Nanobody mutations against an 8-oxo-dGTP diphosphatase

Target, from the Terrabacteria group: MITVVVALIEKDNKYLIARRSTGSQDVLGKWEFPGGKVENDETEEHAIEREIKEEFEIDIKAIRFLTNNVCEYPSKTIDLRLYECKYLSGEFHLHDHSEYLFVDKNEFINYDLCPTDIPLAEFVKEKRK

Starting nanobody: DVQLQESGGGSVQAGGSLTLSCTASGLVSRLRFIGWYRQAPGKERELIATIFSGDLKSYKDSVQGRFIITRDNTGDNTKSTVTLQMNRLKPEDTAVYYCNTRLIGRPESTWGQGTRVTVSS

This is the structural model for those sequences.
């Protein structure tokens, strides 16, 4: 099982989604919560902060684990782990995405999300503070 | 443009198994996913299992390895049936189980009526 961490990045009560410009046909051009694989000897919090810096050149702070989604593909299983994150600073420079938006949590449903992000988006929509 | 019907709920002792079914009818070729939620007494409704196209499936930690979601791919193109095989049931699995879907291009979810599962110790 492969561990992948993804970021729920908040800025002004809105949340980052980004549109993929690379990947397989089933995800190309779809929106996602960005992230990546956890590397050896790395915490999940560091992995998220590192991945977001690599993909967008911004600084974020990982705040807490929210939920996970165990994704069973025909050939592999991915534990997709969602972290609450806060935008700190930086200007966006996109490397693996064609565009990004900060959207209200009730509006995720208006975007063509990658399939495995749909359960995460539903969790965020139903989440209470 | 799509309707969902759940069935298969009931009572079982801890350690037992149940199979739930969700039959979607109508515009089933336009479904983005079929998901199972559950709501235990006094708890929030939670998404526990989802099936997408291409045999991609996902599960909440609390049911992963015990629950198996499958879709009948041999069926009539006017109906789609998704089953949830629930194994090694625990009292904490007691809940009303709902299936849910969304059509491609539509913001609104469609919900079934719910089916009650009771697991006694």
């Amino acid at each position: 099982m492969i561990t992948v961490v993804v970021a729920l990045i908040e800025k002004d009560n809105k949340y980052l989604i980004a549109r993929r410009s690379t990947g397989s046909q089933d995800v190309l051009g779809k929106w996602e919560f960005p992230g990546g694989k956890v590397e050896n000897d790395e915490t999940e919090e560091h992995a998220i902060e590192r991945e977001i810096k690599e993909e967008f050149e911004i600084d974020i702070k990982a705040i807490r684990f929210l939920t996970n989604n165990v994704c069973e593909y025909p050939s592999k299983t991915i534990d997709l782990r969602l972290y609450e994150c806060k935008y700190l600073s930086g200007e966006f420079h996109l490397h693996d995405h064609s565009e990004y938006l900060f959207v209200d949590k009730n509006e995720f449903i208006n975007y063509d999300l990658c399939p495995t992000d749909i359960p995460l988006a539903e969790f965020v929509k139903e989440k209470r503070k | 443009d799509v309707q969902l019907q759940e069935s298969g709920g009931g009572s079982v002792q801890a350690g037992g198994s149940l199979t739930l079914s969700c039959t979607a009818s109508g515009l089933v070729s336009r479904l983005r996913f079929i998901g199972w939620y559950r709501q235990a007494p006094g708890k929030e409704r939670e998404l526990i299992a989802t099936i997408f196209s291409g045999d991609l499936k996902s599960y909440k930690d609390s049911v992963q390895g015990r629950f198996i979601i499958t879709r009948d791919n041999t069926g009539d193109n006017t109906k789609s049936t998704v089953t949830l095989q629930m194994n090694r049931l625990k009292p904490e699995d007691t809940a009303v189980y709902y299936c849910n879907t969304r059509l491609i291009g539509r913001p609104e979810s469609t919900w079934g009526q719910g089916t009650r599962v009771t697991v006694s110790s």

The site spans the target's strand residues T67 to Y73 and a helical face carrying P115, I118, P119 and E122. The binder's K57 and Y59 make backbone hydrogen bonds to the strand, while its F33, L47 and F52 cover the helix. Numbering is sequential along each chain, with no antibody scheme applied. All structures and binding effects here are model predictions, and experiments might show something different.

In the first trial, T50→S/D55→E is predicted to strengthen binding to the target. Both sit in CDR2. Position 50 only grazes the target's P119 before and after, whereas the longer E55 reaches the target's P74. In CDR3, R102 gains contacts with the target's F108 backbone and I118, and I104 with its D112. Neither mutation can be credited separately, and both enter the running best.

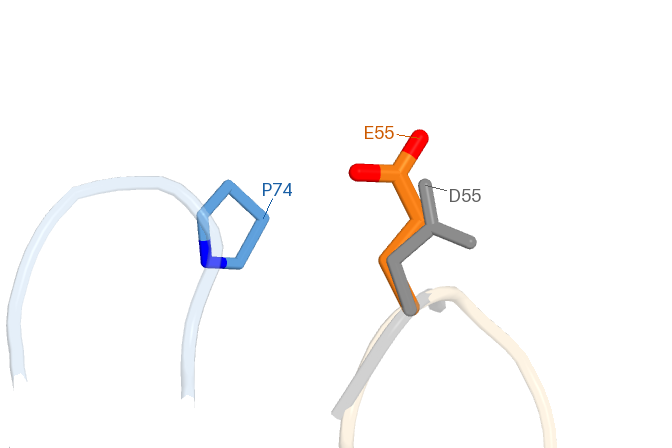
D55→E beside the target's P74, with the old side chain in gray, the new one in orange and target residues in blue. Throughout, dashed lines are the polar contacts of just the one model drawn; the text follows the consensus of the predictions, so the two can differ.

Scoring of R32→Y in CDR1 places its predicted binding far below the running best. The binder's R32, which forms a salt bridge with the target's D112 in the starting design, now lies near the like-charged K30. Tyrosine would remove that repulsion, yet no reliable pose emerges. A rigid ring may fit poorly here, and R32 stays.

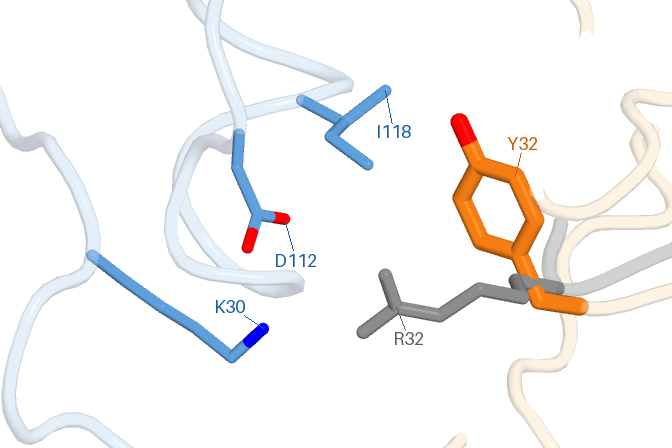
R32→Y with the target's K30, D112 and I118.

Y59→W, compared with the running best, is predicted to reduce affinity sharply. The binder's Y59 bonds backbone to backbone with the target's V70 and rests against E72. The variant cannot be placed with confidence, perhaps because the larger indole disturbs this strand pairing.

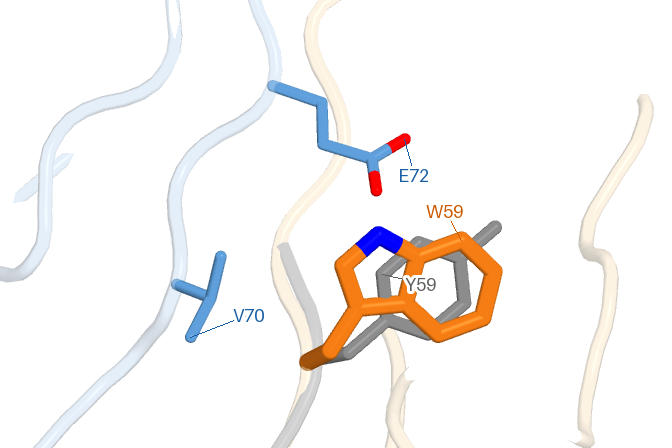
Y59→W laid onto the earlier design's pose, with the target's V70 and E72.

Computationally, the binder carrying R32→Y/F33→Q binds much less favorably than the running best. Glutamine replaces a CDR1 ring that lies against the target's hydrophobic I118, and the complex has no dependable arrangement. R32→Y does this by itself, so the trial says little about position 33.

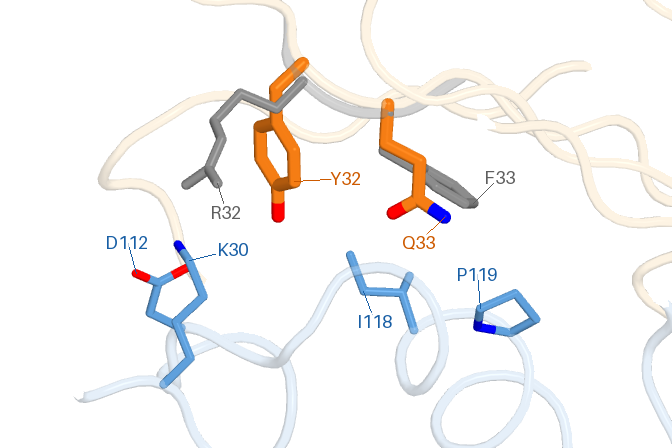
R32→Y/F33→Q laid onto the earlier design's pose, with the target's K30, D112, I118 and P119.

R32→M/F52→H in the binder is expected to lower affinity. M32 sheds the charge near the target's K30 and only brushes I118. F52 covers the target's P115, I118 and P119, but the smaller, more polar histidine keeps just P115. The binder's E55 also leaves P74, among other shifts. Poorer coverage of the hydrophobic patch is a plausible cause, though the two mutations are not separated.

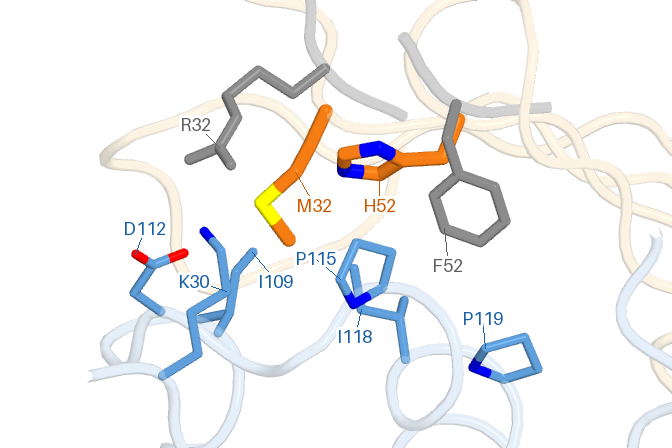
R32→M/F52→H with the target's K30, I109, D112, P115, I118 and P119.

R32→Y/L56→K greatly weakens predicted binding. The binder's L56 in CDR2 sits against the target's Y73, and lysine brings a charge to that nonpolar contact. No credible pose is found, but with R32→Y present the effect of the lysine is unknown.

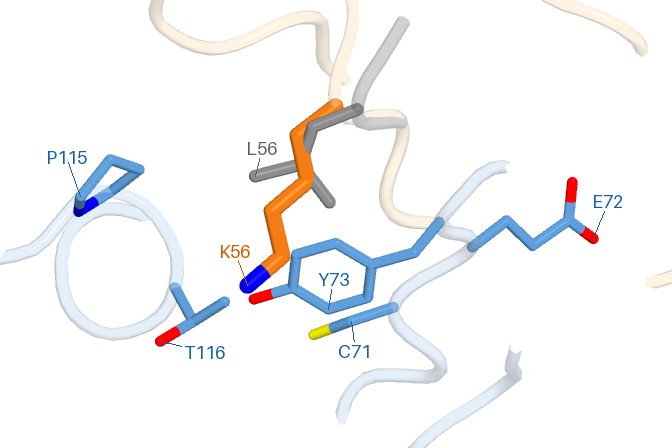
L56→K laid onto the earlier design's pose, with the target's C71, E72, Y73, P115 and T116.

Scoring of S58→W/I104→R puts its modelled binding far below the running best. The binder's small S58 lightly touches the target's N69, V70, C71 and P119, while I104 leans on D112. The variant has no trustworthy pose. Arginine could in principle pair with D112, so crowding by tryptophan is the more natural suspect, but either could be responsible.

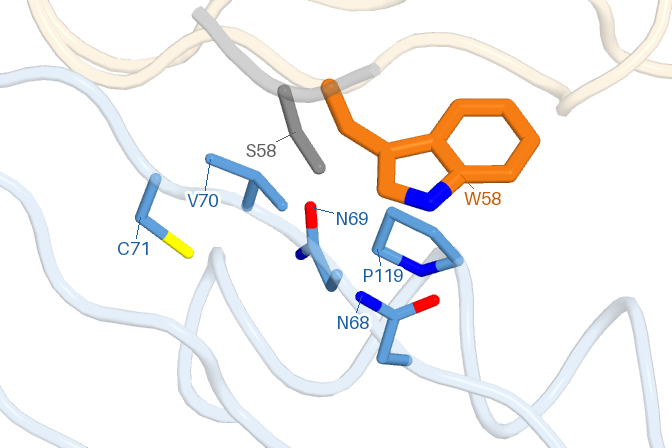
S58→W with the target's N68, N69, V70, C71 and P119.

F52→Y, compared with the running best, is predicted to enhance affinity. The ring stays on the target's P115 and I118 and gives up P119. The binder's L56 gains the target's C71 and P115, and its G105 forms a backbone hydrogen bond with I109. Tyrosine seems to preserve the aromatic cover while letting nearby loops settle closer. Y52 is carried forward.

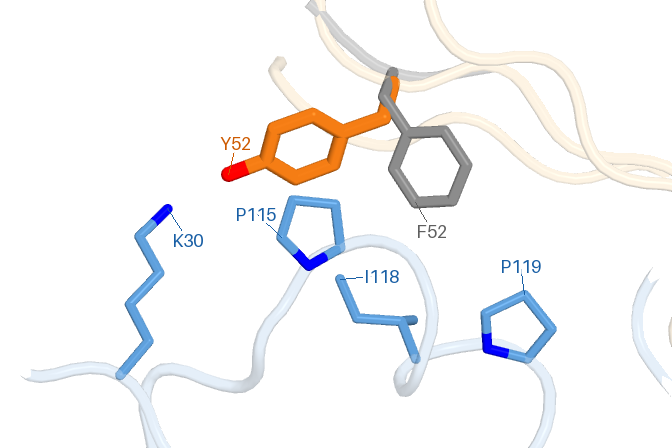
F52→Y with the target's K30, P115, I118 and P119.

Computationally, the binder carrying Y59→F binds less favorably than the running best. F59 keeps both the backbone bond to the target's V70 and the contact with E72, so its own contacts do not explain the drop. Elsewhere, the binder's Y52 trades I118 for N69 and T116, L47 loses E122, and S58 replaces L56 on C71. The hydroxyl may help hold the interface in position.

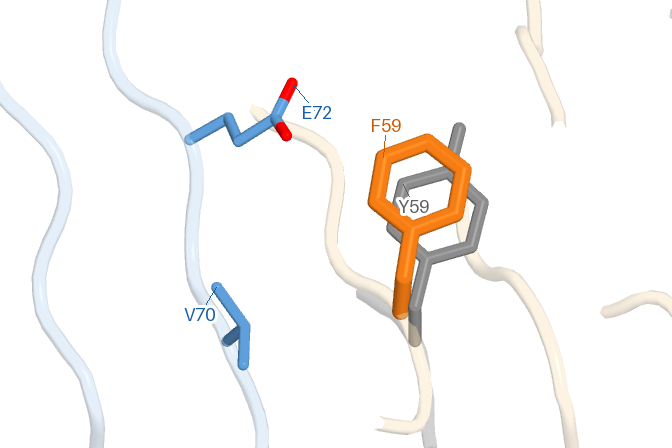
Y59→F with the target's V70 and E72.

Y59→R in the binder is expected to lower affinity steeply. Although arginine might complement the target's E72, the model finds no convincing placement. A flexible, charged chain apparently cannot stand in for the ring that lies against that residue.

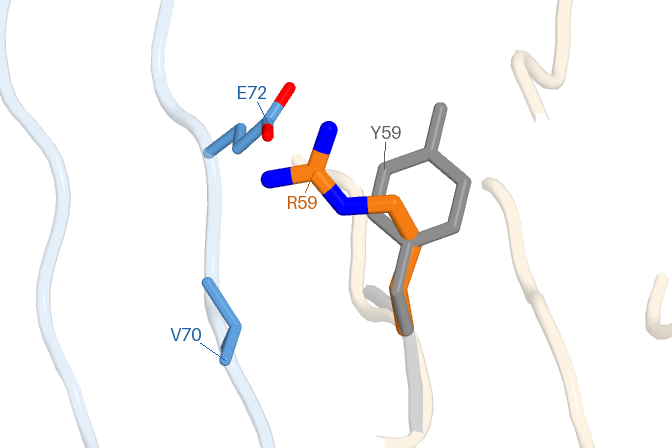
Y59→R laid onto the earlier design's pose, with the target's V70 and E72.

E55→D/R102→D is predicted to weaken binding severely. The binder's E55 now only skims the target's E72, Y73 and P74. R102 does much more, hydrogen bonding to the backbone of the target's F108 and Y111 and lying against I109 and L113. The variant's pose is unresolved. Aspartate is short and cannot donate those bonds, which suggests that position 102 is the larger loss.

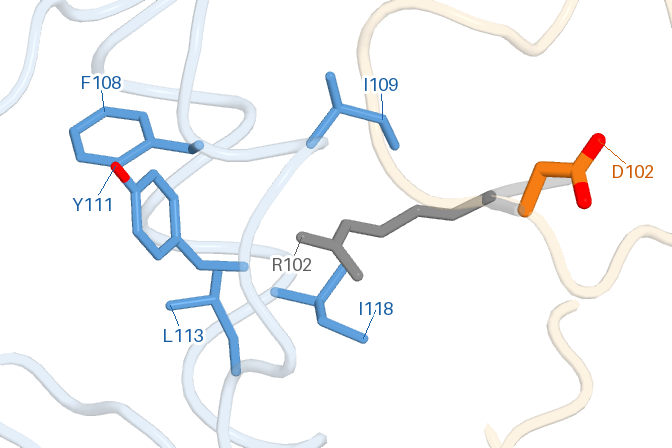
R102→D with the target's F108, I109, Y111, L113 and I118.

Scoring of Y59→N ranks its predicted binding far below the running best, with no reliable pose. Asparagine could still make the backbone bond to the target's V70, but offers little surface to E72. Since larger, smaller, charged and hydroxyl-free replacements all fare worse, the site appears to favor tyrosine's particular shape and polarity.

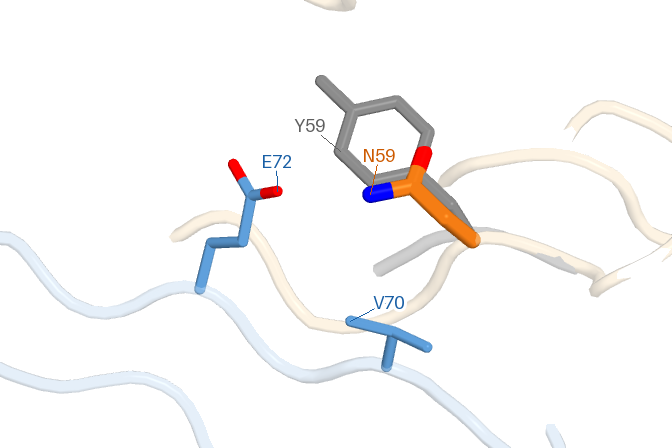
Y59→N laid onto the earlier design's pose, with the target's V70 and E72.

L103→N in CDR3, compared with the running best, is predicted to enhance affinity. Both side chains make only glancing contact with the target's I109, and the one new contact is between the binder's F33 and the target's P119. Local contacts do not account for the gain, which may come from a change in loop shape. N103 joins the running best.

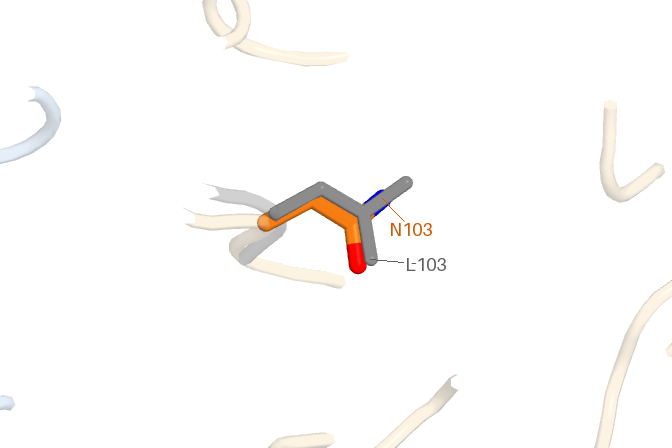
L103→N, with no target residue close enough to be drawn.

Computationally, the binder carrying Y59→F/R102→D binds far less favorably than the running best. F59 again holds the target's V70 and E72. In the running best, R102 lies on the target's I109 and forms a salt bridge with E122, whereas D102 merely grazes I118. The binder's F33, E44 and L47 lose contacts too. The drop exceeds the earlier one for Y59→F alone, suggesting an added cost from putting an acid near E122.

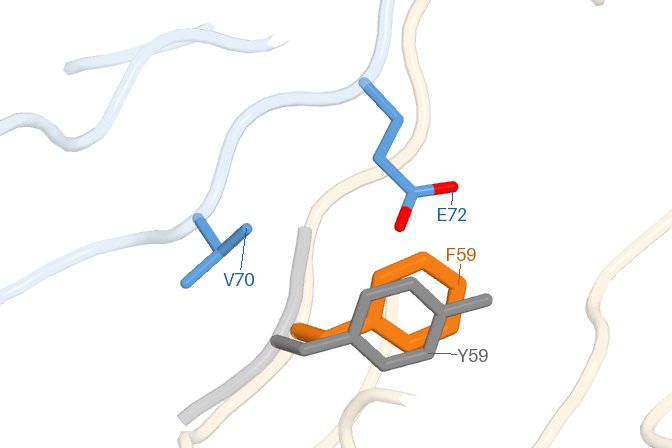
Y59→F with the target's V70 and E72.

E55→D in the binder is expected to leave affinity essentially intact. Either acid just brushes the target's E72, Y73 and P74, and only the contact between the binder's L56 and the target's T116 is lost. This tolerance further implicates R102→D in the result for E55→D/R102→D. The running best keeps E55.

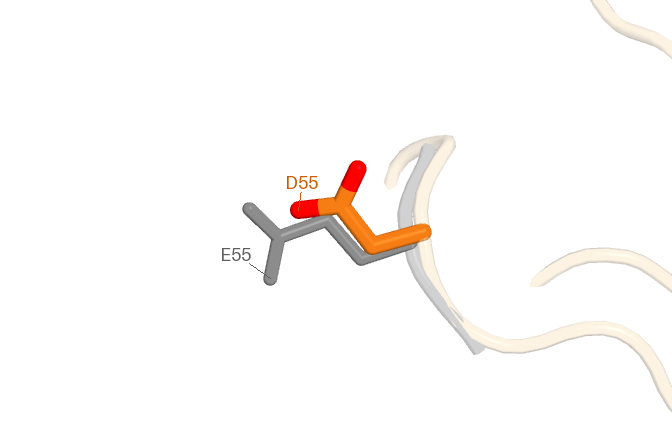
E55→D, with no target residue close enough to be drawn.

The best design overall carries T50→S/F52→Y/D55→E/L103→N. It has a confidently modelled interface and is predicted to bind far better than the starting nanobody.

Final nanobody: DVQLQESGGGSVQAGGSLTLSCTASGLVSRLRFIGWYRQAPGKERELIASIYSGELKSYKDSVQGRFIITRDNTGDNTKSTVTLQMNRLKPEDTAVYYCNTRNIGRPESTWGQGTRVTVSS

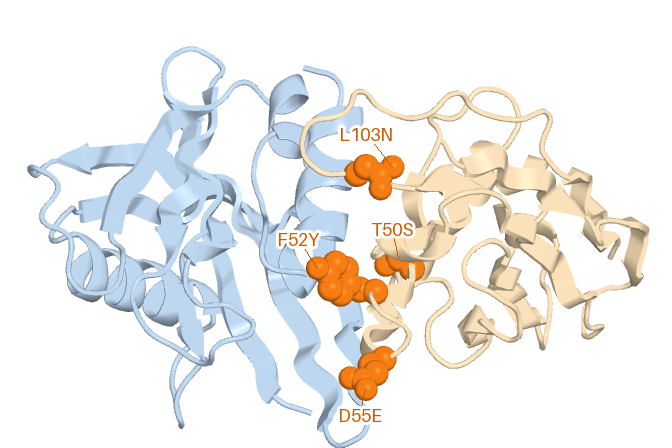
The whole final complex, with the target in pale blue, the binder in pale orange and side chains that differ from the start as orange spheres.

Against this target, the predictions favor a binder that pairs with the strand and covers the neighboring helix. On the strand, the binder's K57 and Y59 bond to the backbone of the target's E72 and V70, and tyrosine outperforms every alternative tried at 59. The binder's small S58 bonds to N69, while L56 spans C71, Y73, P115 and T116. The target's hydrophobic P115, I118 and P119 suit aromatic rings at binder positions 33 and 52, with tyrosine preferred to phenylalanine at 52.

The predictions also favor a long, positive side chain at binder position 102, next to the target's I109 and E122. At the periphery, position 55 accepts either acid, and asparagine does better than leucine at 103. The clearest things to avoid are tyrosine at 32, replacement of Y59 and, by inference, aspartate at 102. Histidine at 52 and tryptophan at 58 are also suspect, though each appears only alongside another mutation.